Interviewer: The target is a dinitrogenase iron-molybdenum cofactor biosynthesis domain-containing protein from the Terrabacteria group.

Target sequence: MPERASEAVLVCLPVGPGRTVGHSWGKAERVALASVRDGAVLTWDERDVGWDRSHDAGTHGSHHARIVRFLREHAVEAVAASHMGPPMEHTLERLGVAVLLGVDGDGEAAAVSAAARVRAGGAPAR

Starting binder: GAAAEEEIDELFEDLAQLLDDPEYAIKMIRDYTREEFPDNPAIQRRGRRVIRRIRRARRRNPRRYRRYRYYYYYYYDD

Here is the predicted structure of the unmutated complex.
């Protein structure tokens, strides 16, 4: 597997001030898109996504579809969050997005941990 | 345009992969097309086509598909 173990993994996570892990997934105001390679964050790009407002405006189905579209548009491979509702967690797992829950504190460390789950899951047994 | 329609097709195909909860997949596709593309008949047709395919798959094998009764996608977090 020549370059796959060293390729960057794109992680998305709710973010608060100082690159900390933010609120629950479905109600995040801002998220970070973190590119992770070899245990290090290469890039960190924060976006205002307004999922906190979208959660209560309009329909639940459209809210979840918007989140999925966002993840697809950015080719997100893993997510990390303190909390995520089971419907969204199930959706992301079915779509092949790795999900790491129960994280808090340092967002860069959470991103590295989530990226590691993609690499471990992508190493098939003989 | 055509690029936006292709991206929406890919989204709908991904949502259709929720075959063990087809009502949730249908709800996402229906709600999203109505709210984001109310005046786009091409995208509306694409959504209906995918929904019909999900429904046919469920009818062919109803024992494979379950409706979640926890209502986690409607009321669980609120």
């Amino acid at each position: 597997m020549p370059e796959r173990a060293s390729e960057a993994v794109l992680v998305c996570l709710p973010v608060g001030p100082g690159r900390t892990v933010g609120h629950s997934w479905g109600k995040a105001e801002r998220v970070a898109l973190a590119s992770v390679r070899d245990g290090a964050v290469l890039t960190w790009d924060e976006r205002d996504v307004g999922w906190d407002r979208s959660h209560d405006a309009g329909t639940h189905g459209s809210h979840h579809a918007r989140i999925v579209r966002f993840l697809r548009e950015h080719a997100v491979e893993a997510v990390a969050a303190s909390h995520m509702g089971p419907p969204m967690e199930h959706t992301l797992e079915r779509l092949g997005v790795a999900v790491l829950l129960g994280v808090d504190g340092d967002g860069e460390a959470a991103a590295v941990s989530a990226a590691a789950r993609v690499r471990a899951g992508g190493a098939p047994a003989r | 345009g055509a690029a936006a329609e292709e991206e929406i097709d890919e989204l709908f195909e991904d949502l259709a992969q929720l075959l063990d909860d087809p009502e949730y997949a249908i709800k996402m596709i229906r709600d999203y097309t109505r709210e984001e593309f109310p005046d786009n008949p091409a995208i509306q047709r694409r959504g209906r086509r995918v929904i019909r395919r999900i429904r046919r798959a469920r009818r062919r094998n109803p024992r494979r598909y379950r409706r979640y009764r926890y209502y986690y996608y409607y009321y669980y977090d609120d």

Designer: All structures and binding effects here are computed, not measured.

Interviewer: Round one changes the binder's aspartate 20 to proline, methionine 28 to tryptophan and aspartate 78 to tyrosine. What do the originals touch?

Designer: On the target, Asp20 engages His90 and Arg94, Met28 rests against Gly61 and His64, and Asp78 hydrogen-bonds to His55. The combination is predicted to be very harmful, with no reliable binding mode. Lost polar bonds or tryptophan's bulk could be responsible.

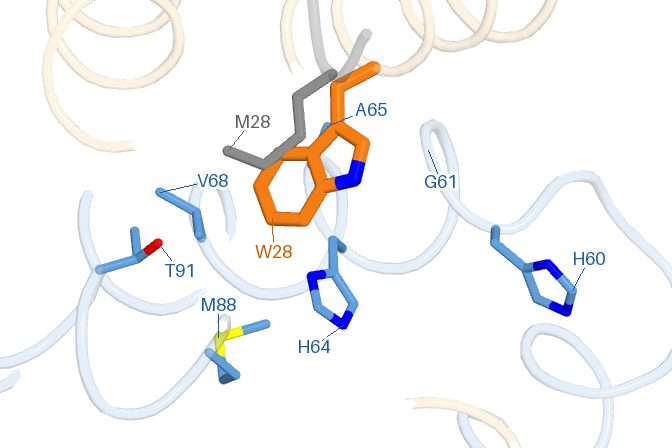
Methionine 28 to tryptophan near target Gly61 and His64, with the old side chain gray, the new orange and target residues blue. Here and below, any dashes link polar atoms that lie close in one sampled model; the text counts only contacts that most of the models share.

Interviewer: What about leucine 11 to glutamine, aspartate 77 to histidine and aspartate 78 to tryptophan?

Designer: Leu11 packs against target Val68 and Arg69, Asp77 grazes His83 and Gly85, and Asp78 bonds to His55. This variant badly underperforms in silico and has no dependable placement. Polar glutamine may suit the greasy Val68 poorly.

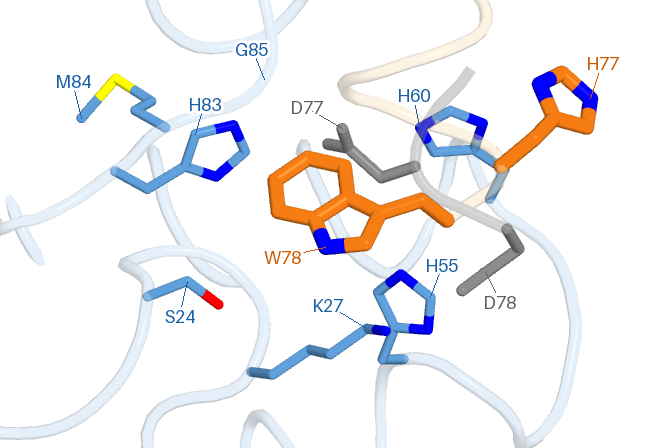
Aspartate 78 to tryptophan and aspartate 77 to histidine, overlaid on the parent pose near target His55 and His83.

Interviewer: And glutamate 10 to asparagine, aspartate 14 to phenylalanine and tyrosine 72 to tryptophan?

Designer: Both acids form salt bridges with target Arg72, Asp14 also touches Leu95, and Tyr72 meets Pro87. The set is predicted to be helpful and becomes the parent sequence. Asn10 and Trp72 make little contact, but Phe14 spreads across target Val68, Arg72, Arg94 and Leu95. That nonpolar packing may repay the lost bridges.

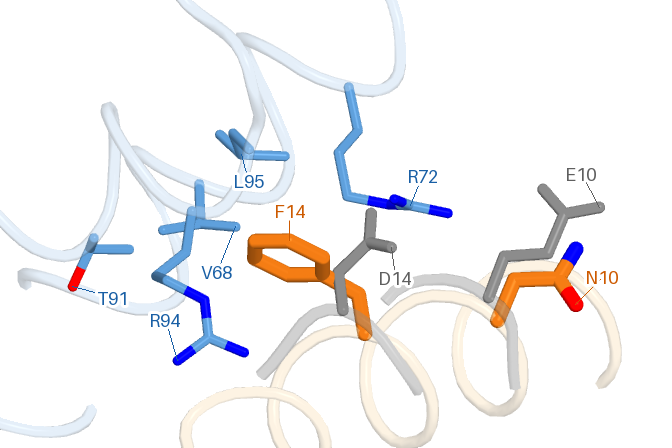
Aspartate 14 to phenylalanine and glutamate 10 to asparagine beside target Val68, Arg72 and Leu95.

Interviewer: Round four takes asparagine 10 to aspartate, glutamine 17 to leucine and glutamate 35 to phenylalanine.

Designer: Asn10 and Gln17 only brush the target, while Glu35 hydrogen-bonds to its Thr59 and Ser62 and pairs with Arg66. The result is predicted to be severely harmful, leaving no credible complex. Phenylalanine cannot supply those bonds, a plausible cause.

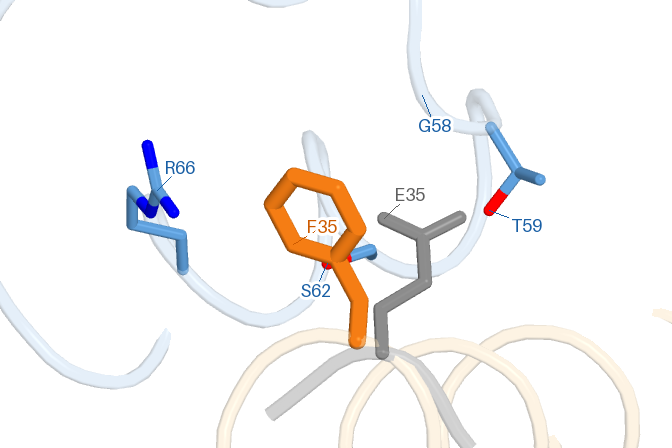
Glutamate 35 to phenylalanine near target Thr59, Ser62 and Arg66.

Interviewer: Suppose we change aspartate 20 to lysine, methionine 28 to lysine and aspartate 78 to arginine.

Designer: Asp20 holds target His90 and Arg94, Met28 covers Gly61, His64 and Ala65, and Asp78 makes a backbone bond with Gly26. The trio underperforms heavily in silico, with no convincing fit. Lys20 might repel target Arg94, and Lys28 would put charge into a packed site.

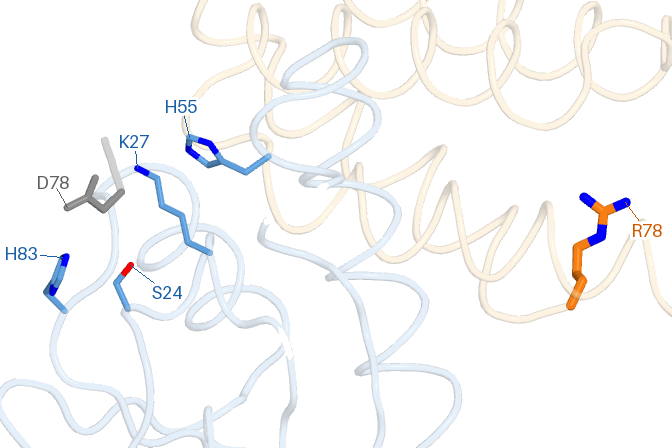
Aspartate 78 to arginine, overlaid on the parent pose near target Lys27 and His55.

Interviewer: How about phenylalanine 14 to aspartate, leucine 18 to alanine, methionine 28 to glycine and aspartate 78 to phenylalanine?

Designer: Phe14, Met28 and Asp78 sit as described, and Leu18 leans on target Thr91 and Arg94. Together these are predicted to be very harmful. Asp14 regains its bridge to target Arg72 but loses Val68, Ala18 touches Thr91 and Leu95, and Gly28 and Phe78 hardly reach anything. Reduced packing probably contributes, and glycine may loosen the second helix.

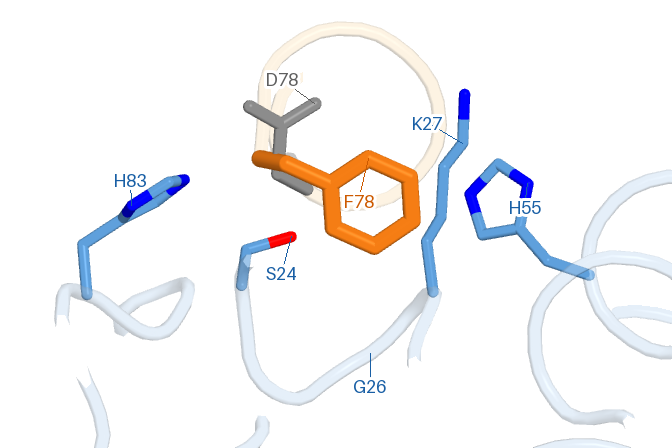
Aspartate 78 to phenylalanine near target Gly26 and His55.

Interviewer: What does leucine 11 to valine do alone?

Designer: Leu11, in the first helix, spans target Val68 and Arg69. The substitution underperforms in silico. Val11 keeps only Arg69, and the binder's contacts with target Pro87 and Gly26 weaken. Valine is also hydrophobic, so reach and shape seem to matter.

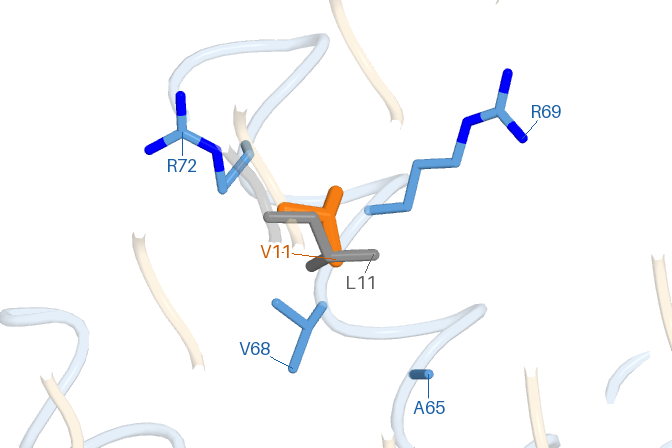
Leucine 11 to valine beside target Val68 and Arg69.

Interviewer: Round eight has glutamate 7 to arginine, phenylalanine 14 to glutamate and glutamine 17 to glutamate.

Designer: Glu7 pairs with target Arg69 but sits near the acidic Glu73, Phe14 covers the Val68 patch, and Gln17 skims Arg94. The set is predicted to be harmless, with no gain, so the parent sequence stays. Arg7 faces the like-charged Arg69, Glu17 makes no lasting contact, and Glu14 bridges to Arg72. That bridge may offset the lost ring.

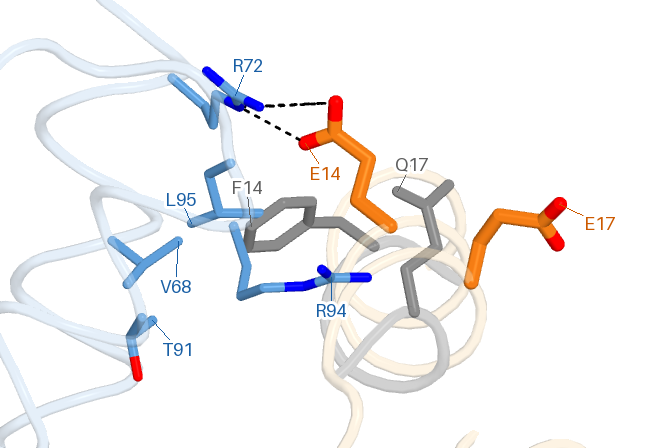
Phenylalanine 14 to glutamate and glutamine 17 to glutamate near target Arg72 and Arg94.

Interviewer: And aspartate 20 to tryptophan, aspartate 31 to glutamine and glutamate 35 to leucine?

Designer: Asp20 engages target His90 and Arg94, while Asp31 and Glu35 hydrogen-bond along the stretch from Thr59 to Ser62. In silico this underperforms drastically, and no trustworthy pose emerges. Removing three acids probably dismantles too much of the polar network.

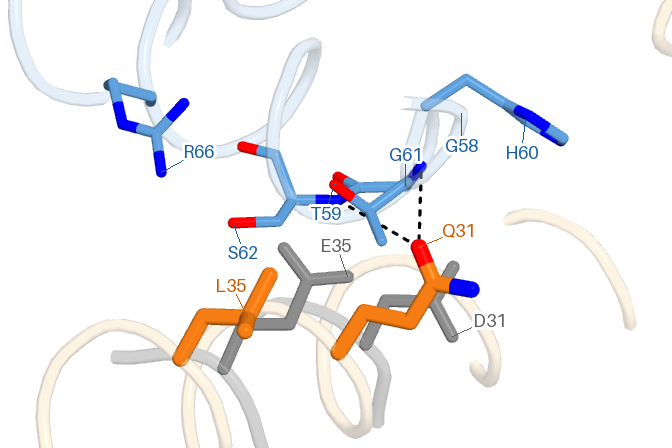
Aspartate 31 to glutamine and glutamate 35 to leucine near target Thr59, Gly61 and Ser62.

Interviewer: What happens with just leucine 18 to lysine?

Designer: Leu18 lies against target Thr91 and Arg94. The substitution is predicted to be helpful and is carried forward. Lys18 packs against target Leu95 and makes a backbone hydrogen bond with Arg94, while binder Leu19 and Tyr24 gain Thr91. Asp20 loses its salt bridge, so the benefit likely comes from a repositioning on the target.

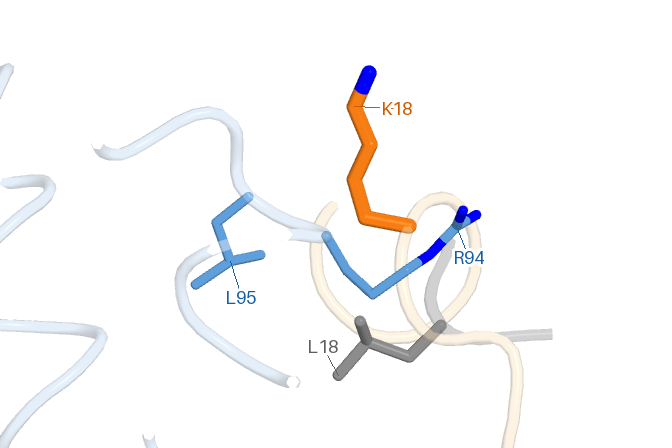
Leucine 18 to lysine near target Arg94 and Leu95, with the old binder overlaid on the new pose.

Interviewer: Next come glutamate 7 to glutamine, aspartate 20 to threonine and glutamate 36 to lysine.

Designer: Glu7 pairs with target Arg69, Asp20 bonds to His90, and Glu36 pairs with Arg66. This variant underperforms the parent sequence in silico. Gln7 still hydrogen-bonds to Arg69, but Thr20 loses His90 and Lys36 confronts Arg66 with like charge. Either could explain the decline.

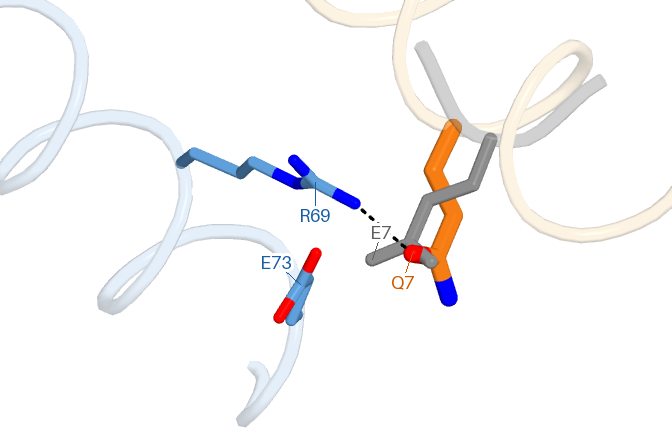
Glutamate 7 to glutamine beside target Arg69 and Glu73.

Interviewer: Round twelve combines alanine 4 to leucine, glutamate 7 to arginine, asparagine 10 to glutamate and threonine 33 to alanine.

Designer: Ala4 and Thr33 have no regular partner, Glu7 bridges to target Arg69, and Asn10 grazes Arg72. The combination outperforms in silico and becomes the parent sequence. Leu4 and Glu10 make only glancing contact, Ala33 none, and Arg7 sits near the like-charged Arg69, so the local contacts don't explain it. Farther away, binder Tyr76 gains target His60 and Asp78 bonds to His64.

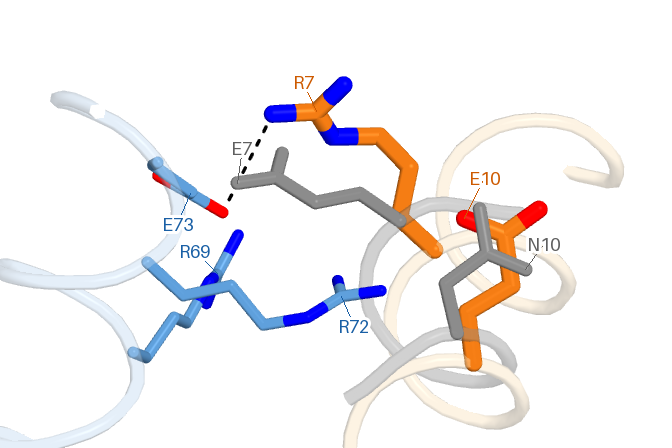
Glutamate 7 to arginine and asparagine 10 to glutamate near target Arg69, Arg72 and Glu73.

Interviewer: What about leucine 15 to isoleucine, methionine 28 to leucine and tyrosine 74 to phenylalanine?

Designer: Leu15 touches target Val68, Met28 spans Gly61, His64, Ala65 and Val68, and Tyr74 rests on Pro86 and Pro87. These are predicted to be helpful, and all are kept. Ile15 scarcely reaches Val68, Leu28 sits on His64 and Ala65, and Phe74 moves to His60 and His64. Binder Trp72 takes over the prolines. The rearranged rings may fit better, though no substitution is isolated.

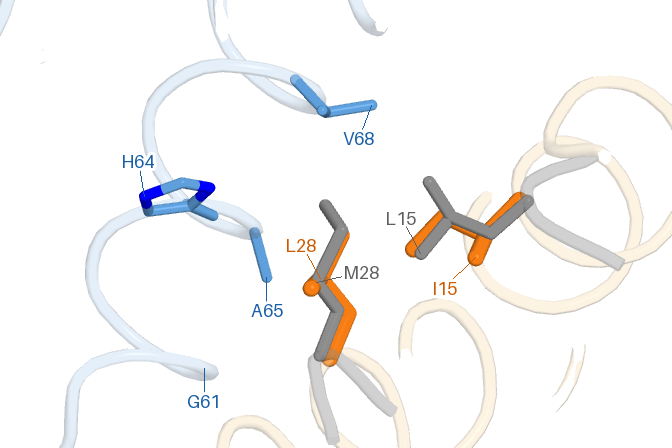
Methionine 28 to leucine and leucine 15 to isoleucine near target His64, Ala65 and Val68.

Interviewer: Then leucine 28 to asparagine, arginine 66 to methionine, phenylalanine 74 to leucine and aspartate 78 to serine?

Designer: Leu28 and Phe74 both press on target His64, Asp78 hydrogen-bonds to His63 and His64, and the binder's Arg66 has no steady partner. The variant falls far short in silico, without a reliable pose. Disturbing three contacts around His64 is the likely cause.

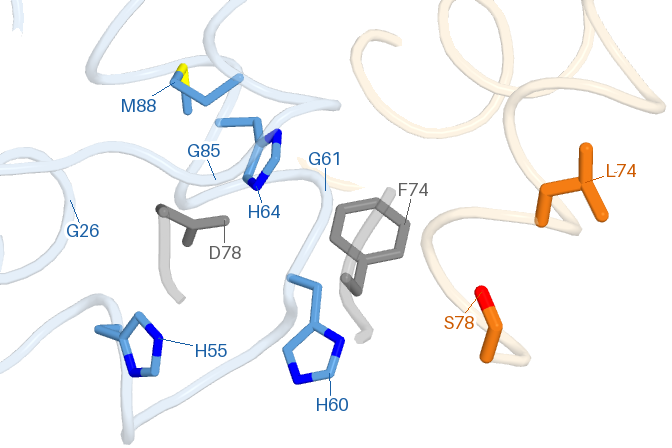
Aspartate 78 to serine and phenylalanine 74 to leucine, overlaid on the parent pose near target His60 and His64.

Interviewer: And arginine 58 to alanine by itself?

Designer: Arg58, in the third helix, makes no sustained target contact. The substitution is predicted to be harmless but is not adopted. Ala58 also stays clear, which presumably explains the indifference.

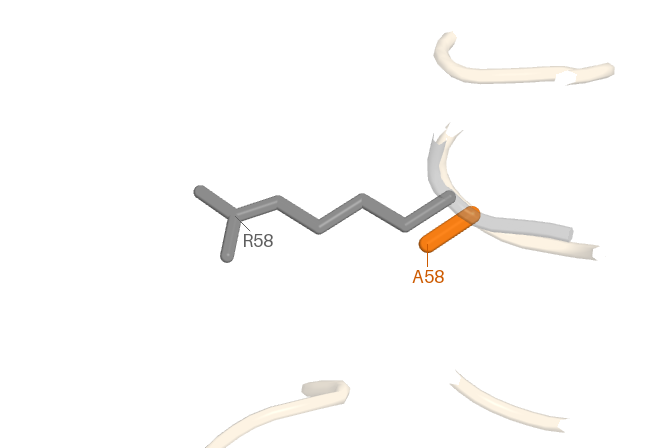
Arginine 58 to alanine, with no target residue close enough to draw.

Interviewer: Round sixteen changes glutamate 6 to alanine, lysine 27 to alanine and arginine 69 to proline.

Designer: Only Lys27 has a regular contact, with target Gly61. The variant performs like the parent sequence in silico and is set aside. Ala27 just skims Gly61, which binder Phe74 now touches, perhaps compensating.

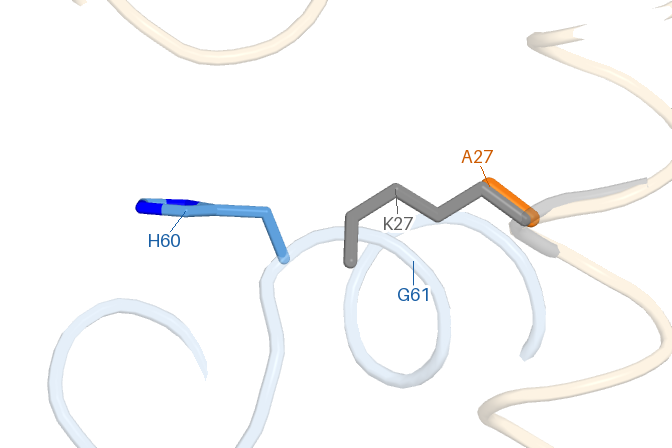
Lysine 27 to alanine near target His60 and Gly61.

Interviewer: How does leucine 28 to lysine fare alone?

Designer: Leu28 nestles against target His64 and Ala65. This single substitution is predicted to be severely harmful, and no dependable complex remains. Burying a charge there is probably costly. With tryptophan, glycine and asparagine also appearing in poor variants, the site seems to favor a medium-sized nonpolar side chain.

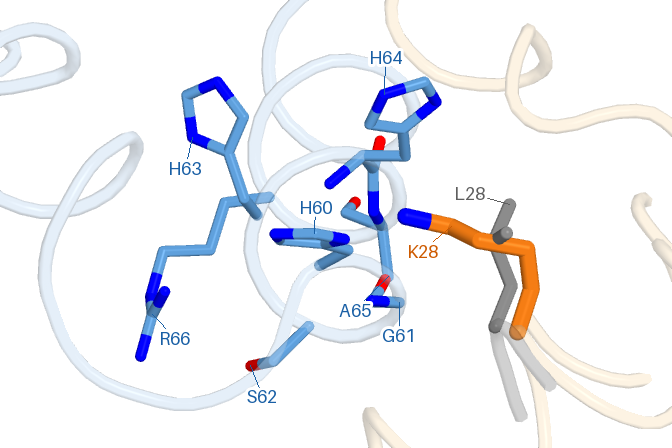
Leucine 28 to lysine, overlaid on the parent pose near target His64 and Ala65.

Interviewer: What of aspartate 9 to alanine, lysine 27 to alanine and aspartate 39 to asparagine?

Designer: Neither aspartate holds the target, and Lys27 touches its Gly61. The set is predicted to be harmless, and the parent sequence stands. Ala27 again mostly lets go, suggesting that contact is dispensable.

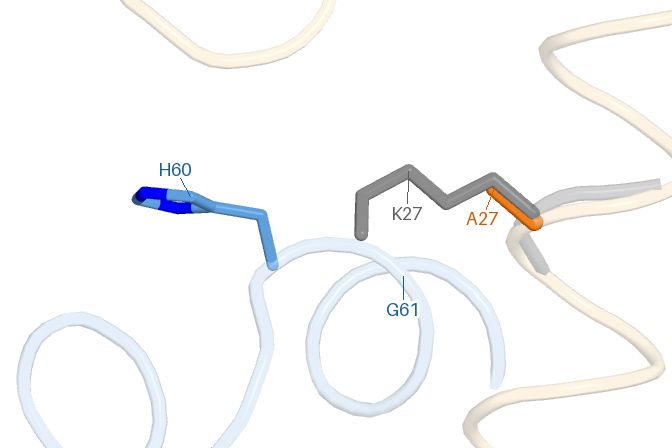
Lysine 27 to alanine beside target His60 and Gly61.

Interviewer: And glutamine 17 to glutamate, aspartate 39 to asparagine and arginine 58 to alanine?

Designer: None has a steady target partner. In silico the variant is level with the parent sequence, which is retained. The replacements also stay off the interface, the probable reason.

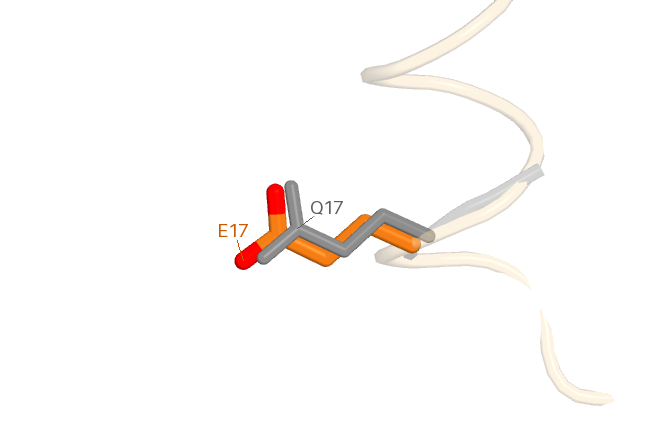
Glutamine 17 to glutamate, with no target residue close enough to draw.

Interviewer: Which design is best overall?

Designer: The one from round thirteen, which also carries rounds three, ten and twelve, with position 10 back at glutamate. It far outperforms the starting binder in silico, with a confidently predicted interface.

Final binder: GAALEERIDELFEFIAQKLDDPEYAIKLIRDYAREEFPDNPAIQRRGRRVIRRIRRARRRNPRRYRRYRYYWYFYYDD

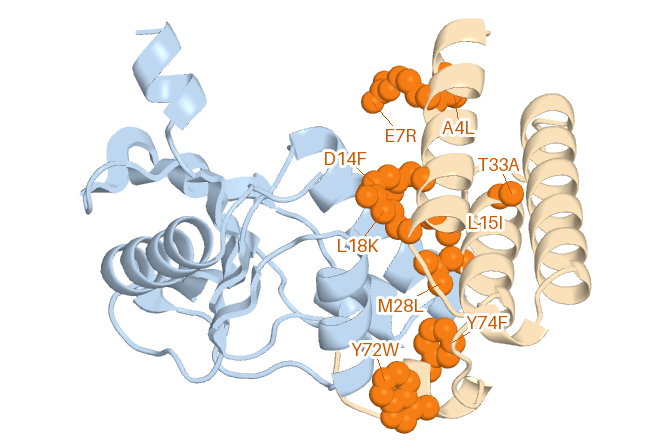
The final complex, target pale blue and binder pale orange, with side chains that differ from the start as orange spheres.

Interviewer: So what does this target want from a binder?

Designer: The predictions favor a nonpolar core with polar edges. The clearest evidence, from single substitutions, is for Leu28 against target His64 and Ala65, Leu11 against Val68 and Arg69, and Lys18 beside Arg94 and Leu95.

Combined substitutions suggest keeping Asp31 and Glu35 for the target's Thr59 to Ser62 stretch, Glu36 for its Arg66, Asp20 for His90, and Asp78 for His63 and His64. In the final model, binder rings complete the interface: Tyr24 and Phe74 at target His64, Tyr32 at Ala65, Trp72 at Pro86 and Pro87, and Phe14 at Val68 and Leu95, although glutamate at 14 is tolerated in one combination.

The predictions argue against charge at position 28, a shorter side chain at 11 and, less directly, removing those interface acids. Binder positions 6, 9, 17, 27, 39 and 58 appear forgiving.